Fitting a minibinder to the sheet edge and nonpolar patch of FabZ

An exposed β-strand edge beside a nonpolar patch poses a double problem: a binder must satisfy backbone hydrogen bonds and cover greasy side chains, all while accommodating the polar groups around them. The target here was such a site on FabZ, the 3-hydroxyacyl-[acyl-carrier-protein] dehydratase of Legionella pneumophila. All structures and changes in binding described here were computed from modelled interfaces, and none was measured.

Target sequence: MNESIDINQIFTLLPHRYPFILVDRVIDYKVMEYLIAIKNVTINENFFTGHFPGNPIMPGVLMLEALAQACAILASLSRQPKEGHEFLHYFAGIDNARFKQVVTPGDQLRLEVRLAGQKRDFWRMHGEAYIGDKLACSADLLSAAKEIKK

Starting binder, 74 residues: GREKEKRVKAETDNIFEAFFLYFDLLEVGAEEIKRLRAESPDKLYVKARDEDGNDFTLEVTREGDYYRFKLRYN

In silico complex, binder last:
């Protein structure tokens, strides 16, 4: 029940909007542990206009962005700011990203992210993007959150 | 070594977003990104390997109204 988060709720957790939002729905999560989300890859994606004419293939680096957004949602769900404050989340880095599958229109990416470590303001997560049973992308993601007064 | 350079007009102030949006303009397929870090809000450093197994570095720099992508093979 509180395992699913629709796009309207995602808009309260992420600042990203069209054409740079790459998470359609959260289908499961456990705060401070993991989150599973989906992105439906369609022929109407903005990034297919140049990648590649007559041969639409999702750029591998955008799978990393999708994983980063899923990580940001998990972080936002896992830590509440003090009253009158908010968190500024920002991306700090990626390690060991690997790309294993070509992703094309009609594919649904399953974005699985888990917390690997958290110290002070830094969040380290591991992310994997799947099409069905096949791993398409994996990476270690580092982000930071800074609490500021509204 | 071999170098590729591309300059693009900035449509975002977020340098990670610029990397994700504009990397494909270099026409290089990355098989692996070993490390990606922002050294400042205006500079991003990437160590990666292309689809032929060759290692390269990429520096993304914000310069006024544009981003400069400079790729160099080691």
């Amino acid at each position: 029940m509180n395992e699913s988060i629709d796009i309207n709720q995602i808009f309260t957790l992420l600042p990203h909007r069209y054409p740079f939002i790459l998470v359609d729905r959260v289908i499961d999560y456990k705060v401070m542990e993991y989150l599973i989300a989906i992105k439906n890859v369609t022929i109407n994606e903005n990034f297919f206009t140049g990648h590649f004419p007559g041969n639409p293939i999702m750029p591998g680096v955008l799978m990393l962005e999708a994983l980063a957004q899923a990580c940001a949602i998990l972080a936002s769900l896992s830590r509440q700011p003090k009253e009158g404050h908010e968190f500024l989340h920002y991306f700090a880095g990626i390690d060991n990203a690997r790309f294993k599958q070509v992703v094309t229109p009609g594919d649904q990416l399953r974005l699985e992210v888990r917390l690997a470590g958290q110290k002070r303001d830094f969040w380290r997560m591991h992310g994997e993007a799947y099409i069905g049973d096949k791993l398409a992308c994996s990476a270690d993601l580092l982000s930071a959150a800074k609490e500021i007064k509204k | 070594g071999r170098e590729k350079e591309k300059r693009v007009k900035a449509e975002t102030d977020n340098i990670f977003e610029a990397f994700f949006l504009y990397f494909d303009l270099l026409e290089v397929g990355a098989e692996e990104i070993k490390r990606l870090r922002a050294e400042s809000p205006d500079k991003l450093y990437v160590k990666a390997r292309d689809e032929d197994g060759n290692d390269f570095t990429l520096e993304v720099t914000r310069e006024g109204d544009y981003y400069r992508f400079k790729l160099r093979y080691n």

The binder laid its first helix across the target's Phe20, Val61 and Phe91, and paired its second strand with the target's backbone between Ile94 and Phe99. Each mutant carried one replacement and was compared with the parent, the best design up to that point.

Glu17→Arg reversed the charge of a binder helix residue that lay against the target's Phe20. The mutant was predicted to bind far worse. No reliable pose emerged, and the original contact did not explain so large an effect.

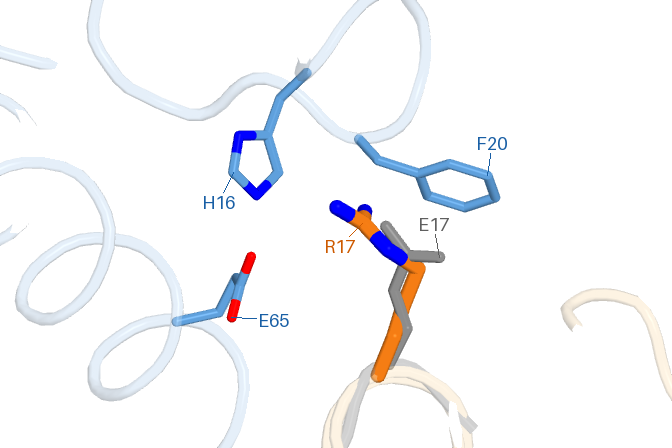
Glu17→Arg laid onto the parent's pose near target His16, Phe20 and Glu65, with the old side chain gray, the new one orange and target residues blue. Each close-up shows one of several predicted models, with close polar atoms joined by dashes; the discussion ignores those that don't recur across predictions.

Glu31→Tyr altered a binder strand residue whose backbone hydrogen-bonded to the target's Phe99. The calculation was essentially indifferent, and the parent stayed. The tyrosine touched the target's Val61 and Phe99, but the backbone bond disappeared and the binder's Ile33 traded side-chain contact with Phe99 for Ala97. Gains and losses probably cancelled.

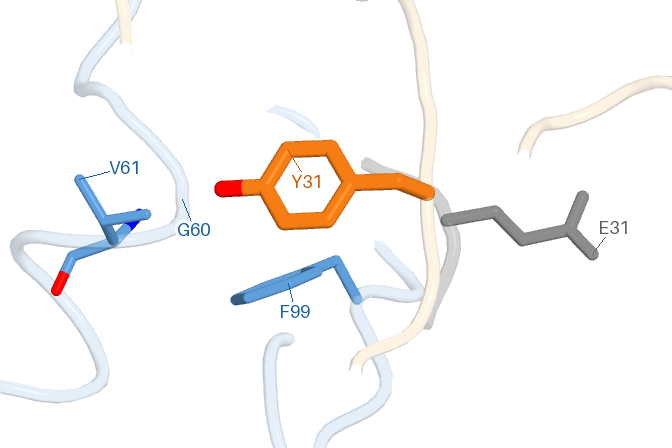
Glu31→Tyr with target Gly60, Val61 and Phe99.

Asp24→Ile replaced a binder helix residue that hydrogen-bonded to the target's His51 and rested against both it and Pro59. This mutant underperformed badly in silico and could not be placed with confidence. A branched hydrocarbon presumably suited the polar neighborhood of His51 poorly.

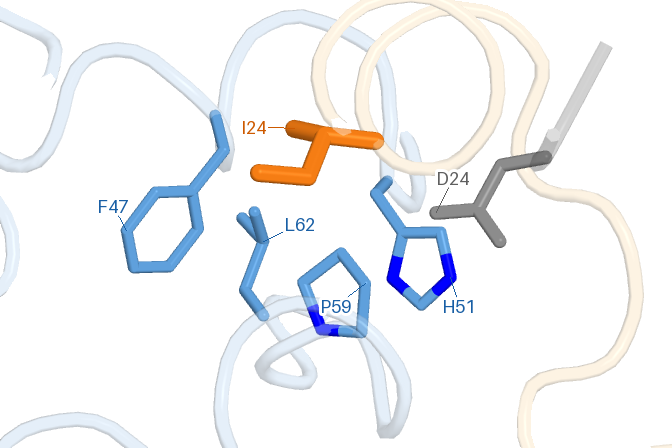
Asp24→Ile laid onto the parent's pose, with target Phe47, His51, Pro59 and Leu62.

Leu36→Asn changed a binder strand residue that met the target's Ile94 through both a backbone hydrogen bond and nonpolar contact. The calculation strongly disfavored it, and the pose became uncertain. Asparagine is close to leucine in size, so the likely cost was a polar amide against a hydrocarbon surface.

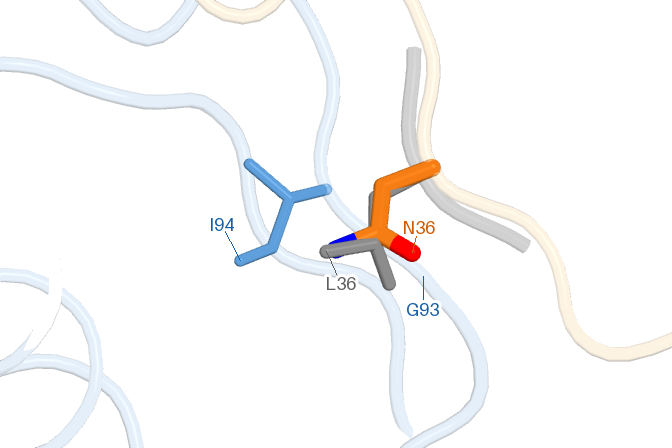
Leu36→Asn laid onto the parent's pose, with target Gly93 and Ile94.

Glu17→Gln returned to the binder residue beside the target's Phe20, keeping its shape while removing its charge. Predicted binding was far worse, with no dependable pose. That so conservative a replacement mattered suggested a role for the carboxylate itself.

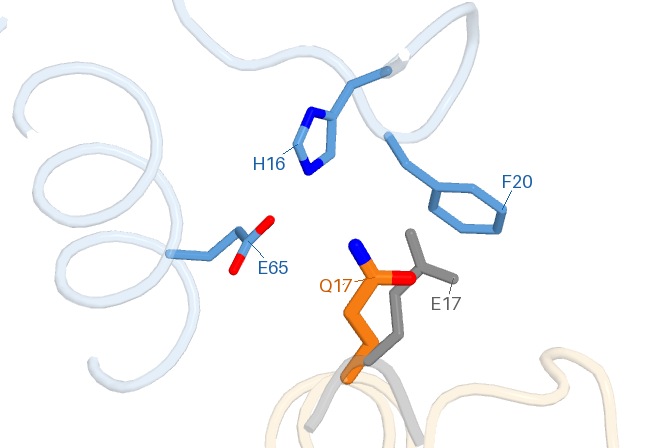
Glu17→Gln laid onto the parent's pose, with target His16, Phe20 and Glu65.

Glu17→Trp put a large aromatic ring at the same contact with the target's Phe20. It too was heavily disfavored by the calculation, which found no convincing complex. Cationic, neutral and aromatic replacements had fared alike, consistent with a need for the acid, although the parent's contacts did not show why.

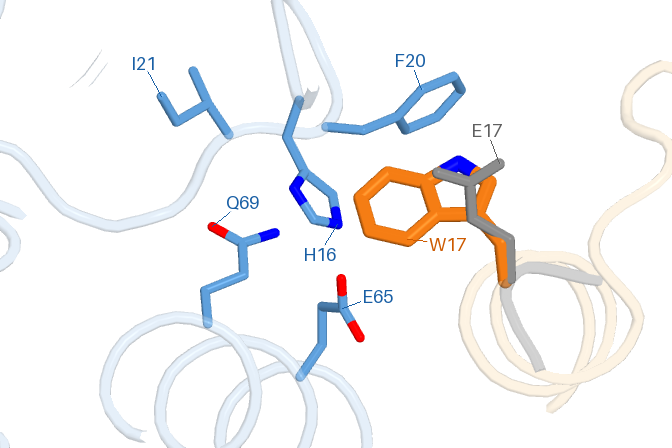
Glu17→Trp laid onto the parent's pose, with target His16, Phe20, Ile21, Glu65 and Gln69.

Phe19→Tyr added a hydroxyl to a binder helix ring that leaned on the target's Val61. The mutant was predicted to bind worse, and its placement was unreliable. The hydroxyl may have been hard to accommodate in nonpolar surroundings.

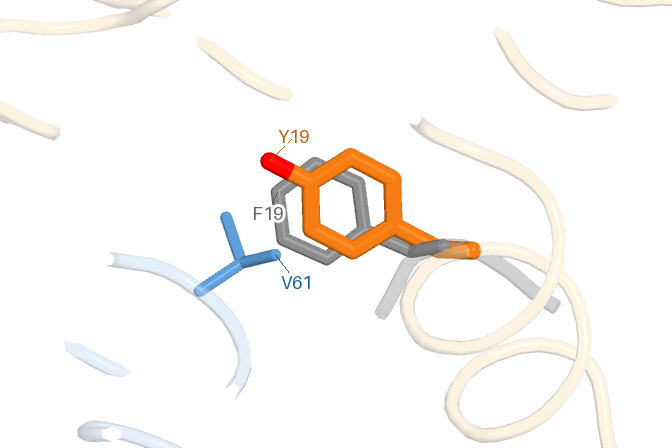
Phe19→Tyr with target Val61.

Leu36→Val shortened the binder side chain facing the target's Ile94. It outperformed the parent in silico and was carried forward. The backbone bond and nonpolar contact with Ile94 both survived, while the binder's Phe16 reached the target's Gly93 and its Arg35 formed a salt bridge with the target's Asp95. Unlike asparagine, valine is nonpolar and favors β-strands, and its smaller size may have let the neighbors settle closer.

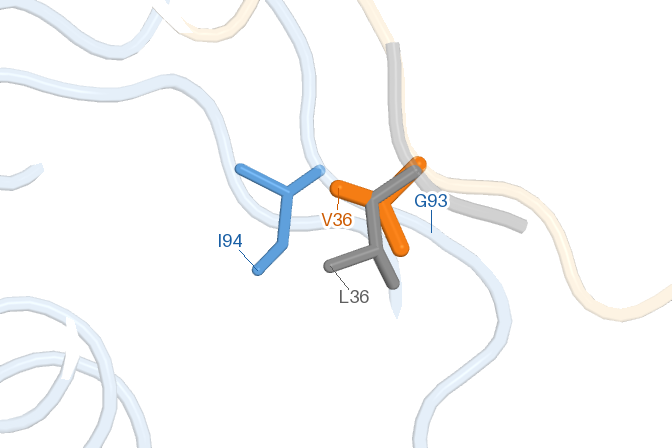
Leu36→Val with target Gly93 and Ile94.

Lys70→Arg exchanged basic residues on the binder's fifth strand, where the lysine had no persistent contact with FabZ. Predicted binding was about unchanged, and the lysine was kept. The arginine also stayed clear of the target, which probably explains the indifference.

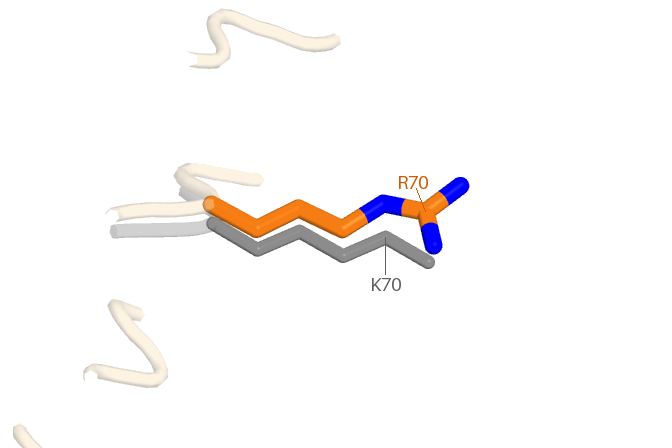
Lys70→Arg, with no target residue close enough to be drawn.

Phe20→Trp enlarged the binder's own Phe20, which sat among the target's Val61, Glu65, Phe91 and Ile94. The mutant was predicted to bind much worse, and no trustworthy pose was found. A space that enclosed a phenyl ring so closely probably had no room for an indole.

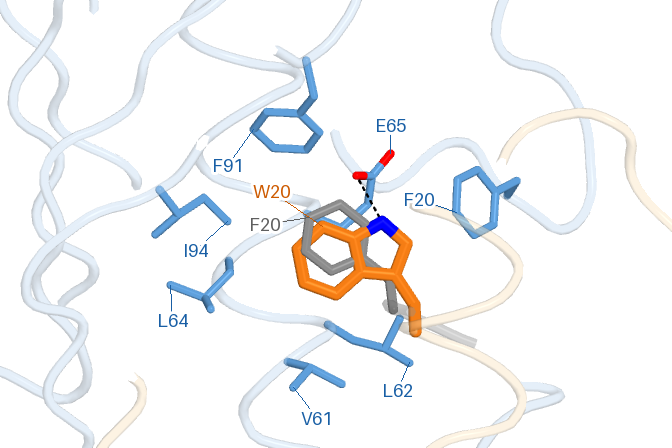
Binder Phe20→Trp with target Phe20, Val61, Leu62, Leu64, Glu65, Phe91 and Ile94.

Phe19→Met exchanged the binder ring on the target's Val61 for a flexible chain. The calculation disfavored it. Methionine made no lasting contact with the target; taken with the tyrosine result, this suggested that the position needed a side chain both rigid and wholly nonpolar.

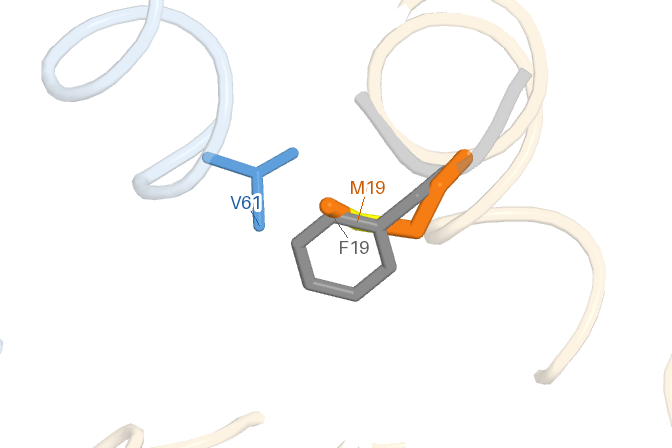
Phe19→Met with target Val61.

Arg37→Tyr replaced a binder strand residue that hydrogen-bonded to the backbone of the target's Ile94 and formed a salt bridge with Asp95. It underperformed the parent in silico. The tyrosine merely grazed the target's Ala92, apparently poor compensation for the lost polar interactions.

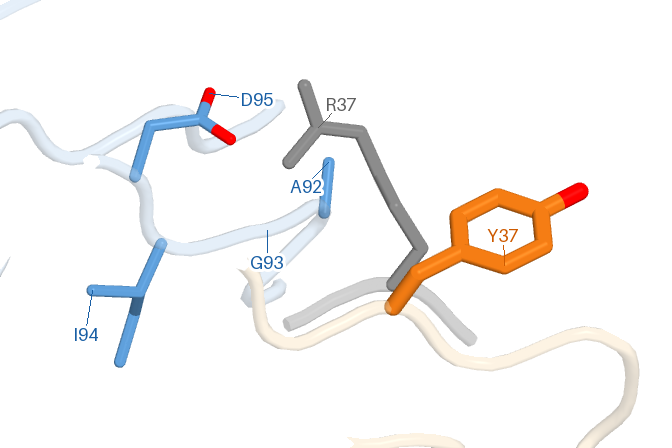
Arg37→Tyr with target Ala92, Gly93, Ile94 and Asp95.

Ile33→Val trimmed a binder strand residue that touched the target's Phe99 and made backbone hydrogen bonds to Asn96 and Ala97. Binding was predicted to be worse. Valine kept the Phe99 contact and the bond to Ala97 but lost the one to Asn96. The extra carbon of isoleucine may have helped seat the strand for full pairing.

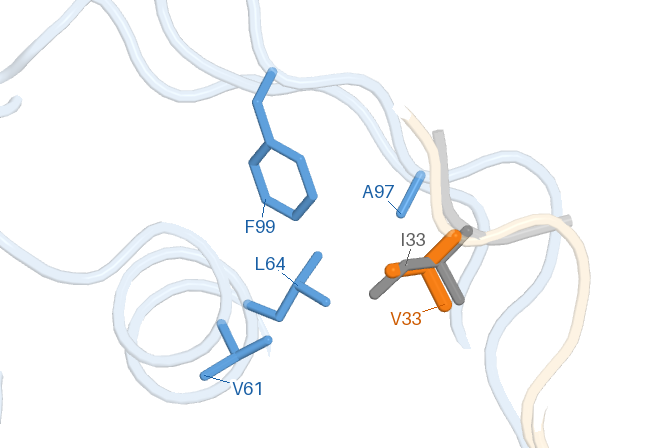
Ile33→Val with target Val61, Leu64, Ala97 and Phe99.

Leu21→Arg introduced a charge where the binder helix touched the target's Phe20. The calculation favored this mutant, which became the parent. Arginine kept the contact, yet the binder's Asp24 lost its hydrogen bond to the target's His51, and the Arg35 salt bridge to the target's Asp95 lapsed. The contacts therefore did not explain the gain, although arginine can lie along an aromatic ring while keeping its charge solvated.

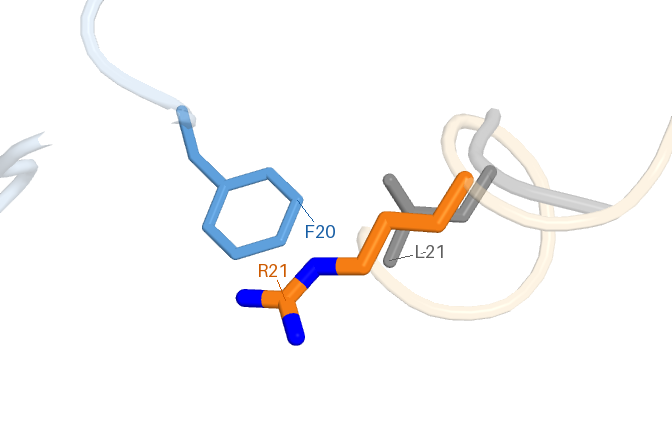
Leu21→Arg with target Phe20.

Asp24→His changed a binder residue that now rested against the target's His51 and Pro59 without a hydrogen bond. The mutant was predicted to bind better and was retained. Histidine touched the same partners. Its flat ring perhaps covered them better than aspartate while offering the polarity that isoleucine lacked, though isoleucine had been tried in an earlier parent.

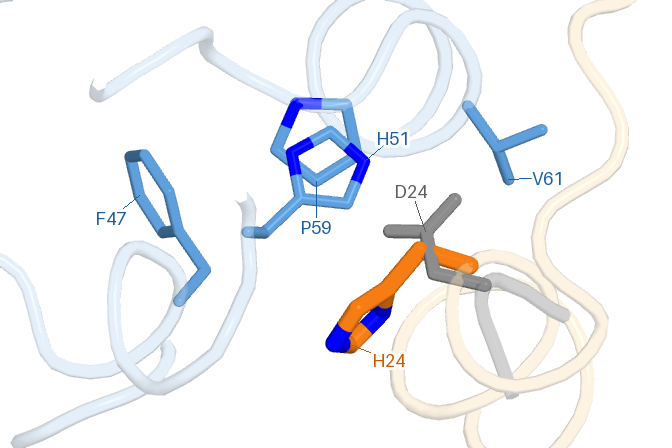
Asp24→His with target Phe47, His51, Pro59 and Val61.

Phe16→Ile removed a binder helix ring that spanned the target's Phe91, Ala92 and Gly93. This replacement was disfavored by the calculation. Isoleucine reached only Phe91, and the binder's Phe20 lost its own contact with that residue. The binder's Arg37 no longer sat near the like-charged Arg124 of the target, but any relief was apparently outweighed by the poorer packing.

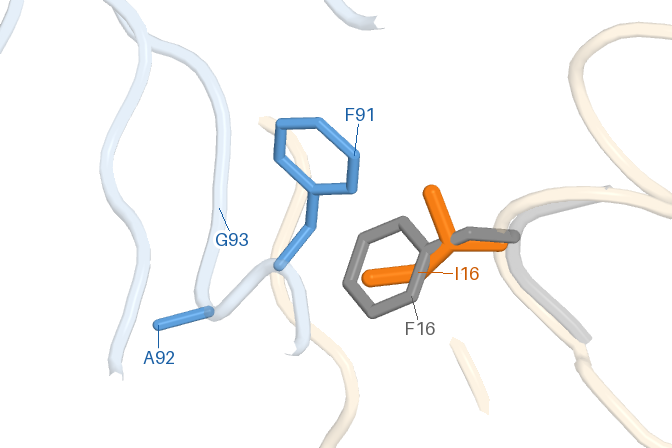
Phe16→Ile with target Phe91, Ala92 and Gly93.

Glu32→Ser shortened a binder strand residue that lay along the target's Arg98 and formed a salt bridge with it. The mutant performed about the same in silico and was not adopted. Serine still touched Arg98, and the binder's Ala30 gained contact with the target's Phe99. Either the salt bridge contributed little or the new contact offset its loss.

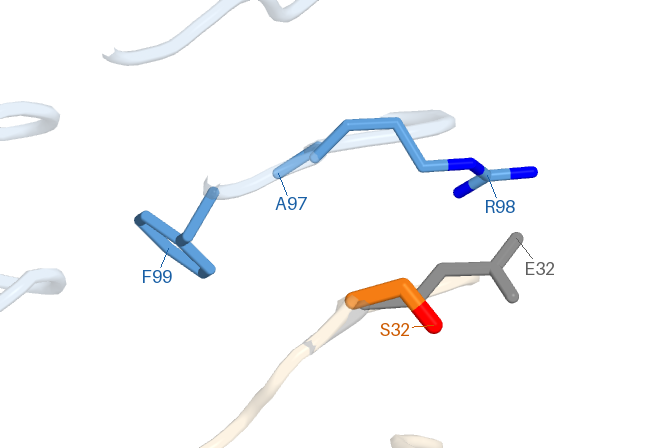
Glu32→Ser with target Ala97, Arg98 and Phe99.

The best design overall was Leu21→Arg + Asp24→His + Leu36→Val, predicted to bind far better than the starting binder through a confidently modelled interface. In that model the binder's Arg35 again paired with the target's Asp95. The binder's Glu17 hydrogen-bonded to the target's His16, a possible reason for its sensitivity, despite lying near the target's like-charged Glu65.

Final binder: GREKEKRVKAETDNIFEAFFRYFHLLEVGAEEIKRVRAESPDKLYVKARDEDGNDFTLEVTREGDYYRFKLRYN

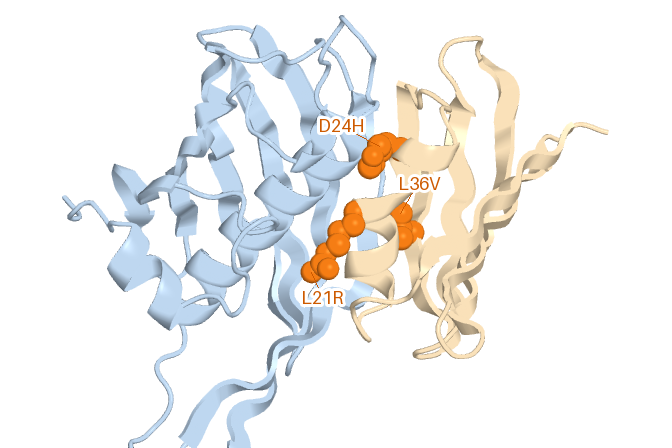
The final complex, with the target pale blue, the binder pale orange and the side chains that differ from the start as orange spheres.

For this site, the predictions favor a helix presenting phenylalanines at binder positions 16, 19 and 20 to the target surface formed by Val61 and Phe91 through Ile94. Nonaromatic side chains at 16 and 19, a hydroxyl at 19 and extra bulk at 20 are to be avoided. Around this core they favor glutamate at binder position 17, where even glutamine was costly, arginine at 21 against the target's Phe20, and a polar ring rather than a branched hydrocarbon at 24, beside the target's His51 and Pro59.

Along the target's Ile94 to Phe99, they favor a well-paired binder strand, with isoleucine rather than valine at 33, a compact nonpolar residue rather than an amide at 36, and arginine at 37 to engage the target's Asp95 and the backbone of Ile94. Binder positions 31, 32 and 70 tolerated the replacements tried and look like the safer places to vary.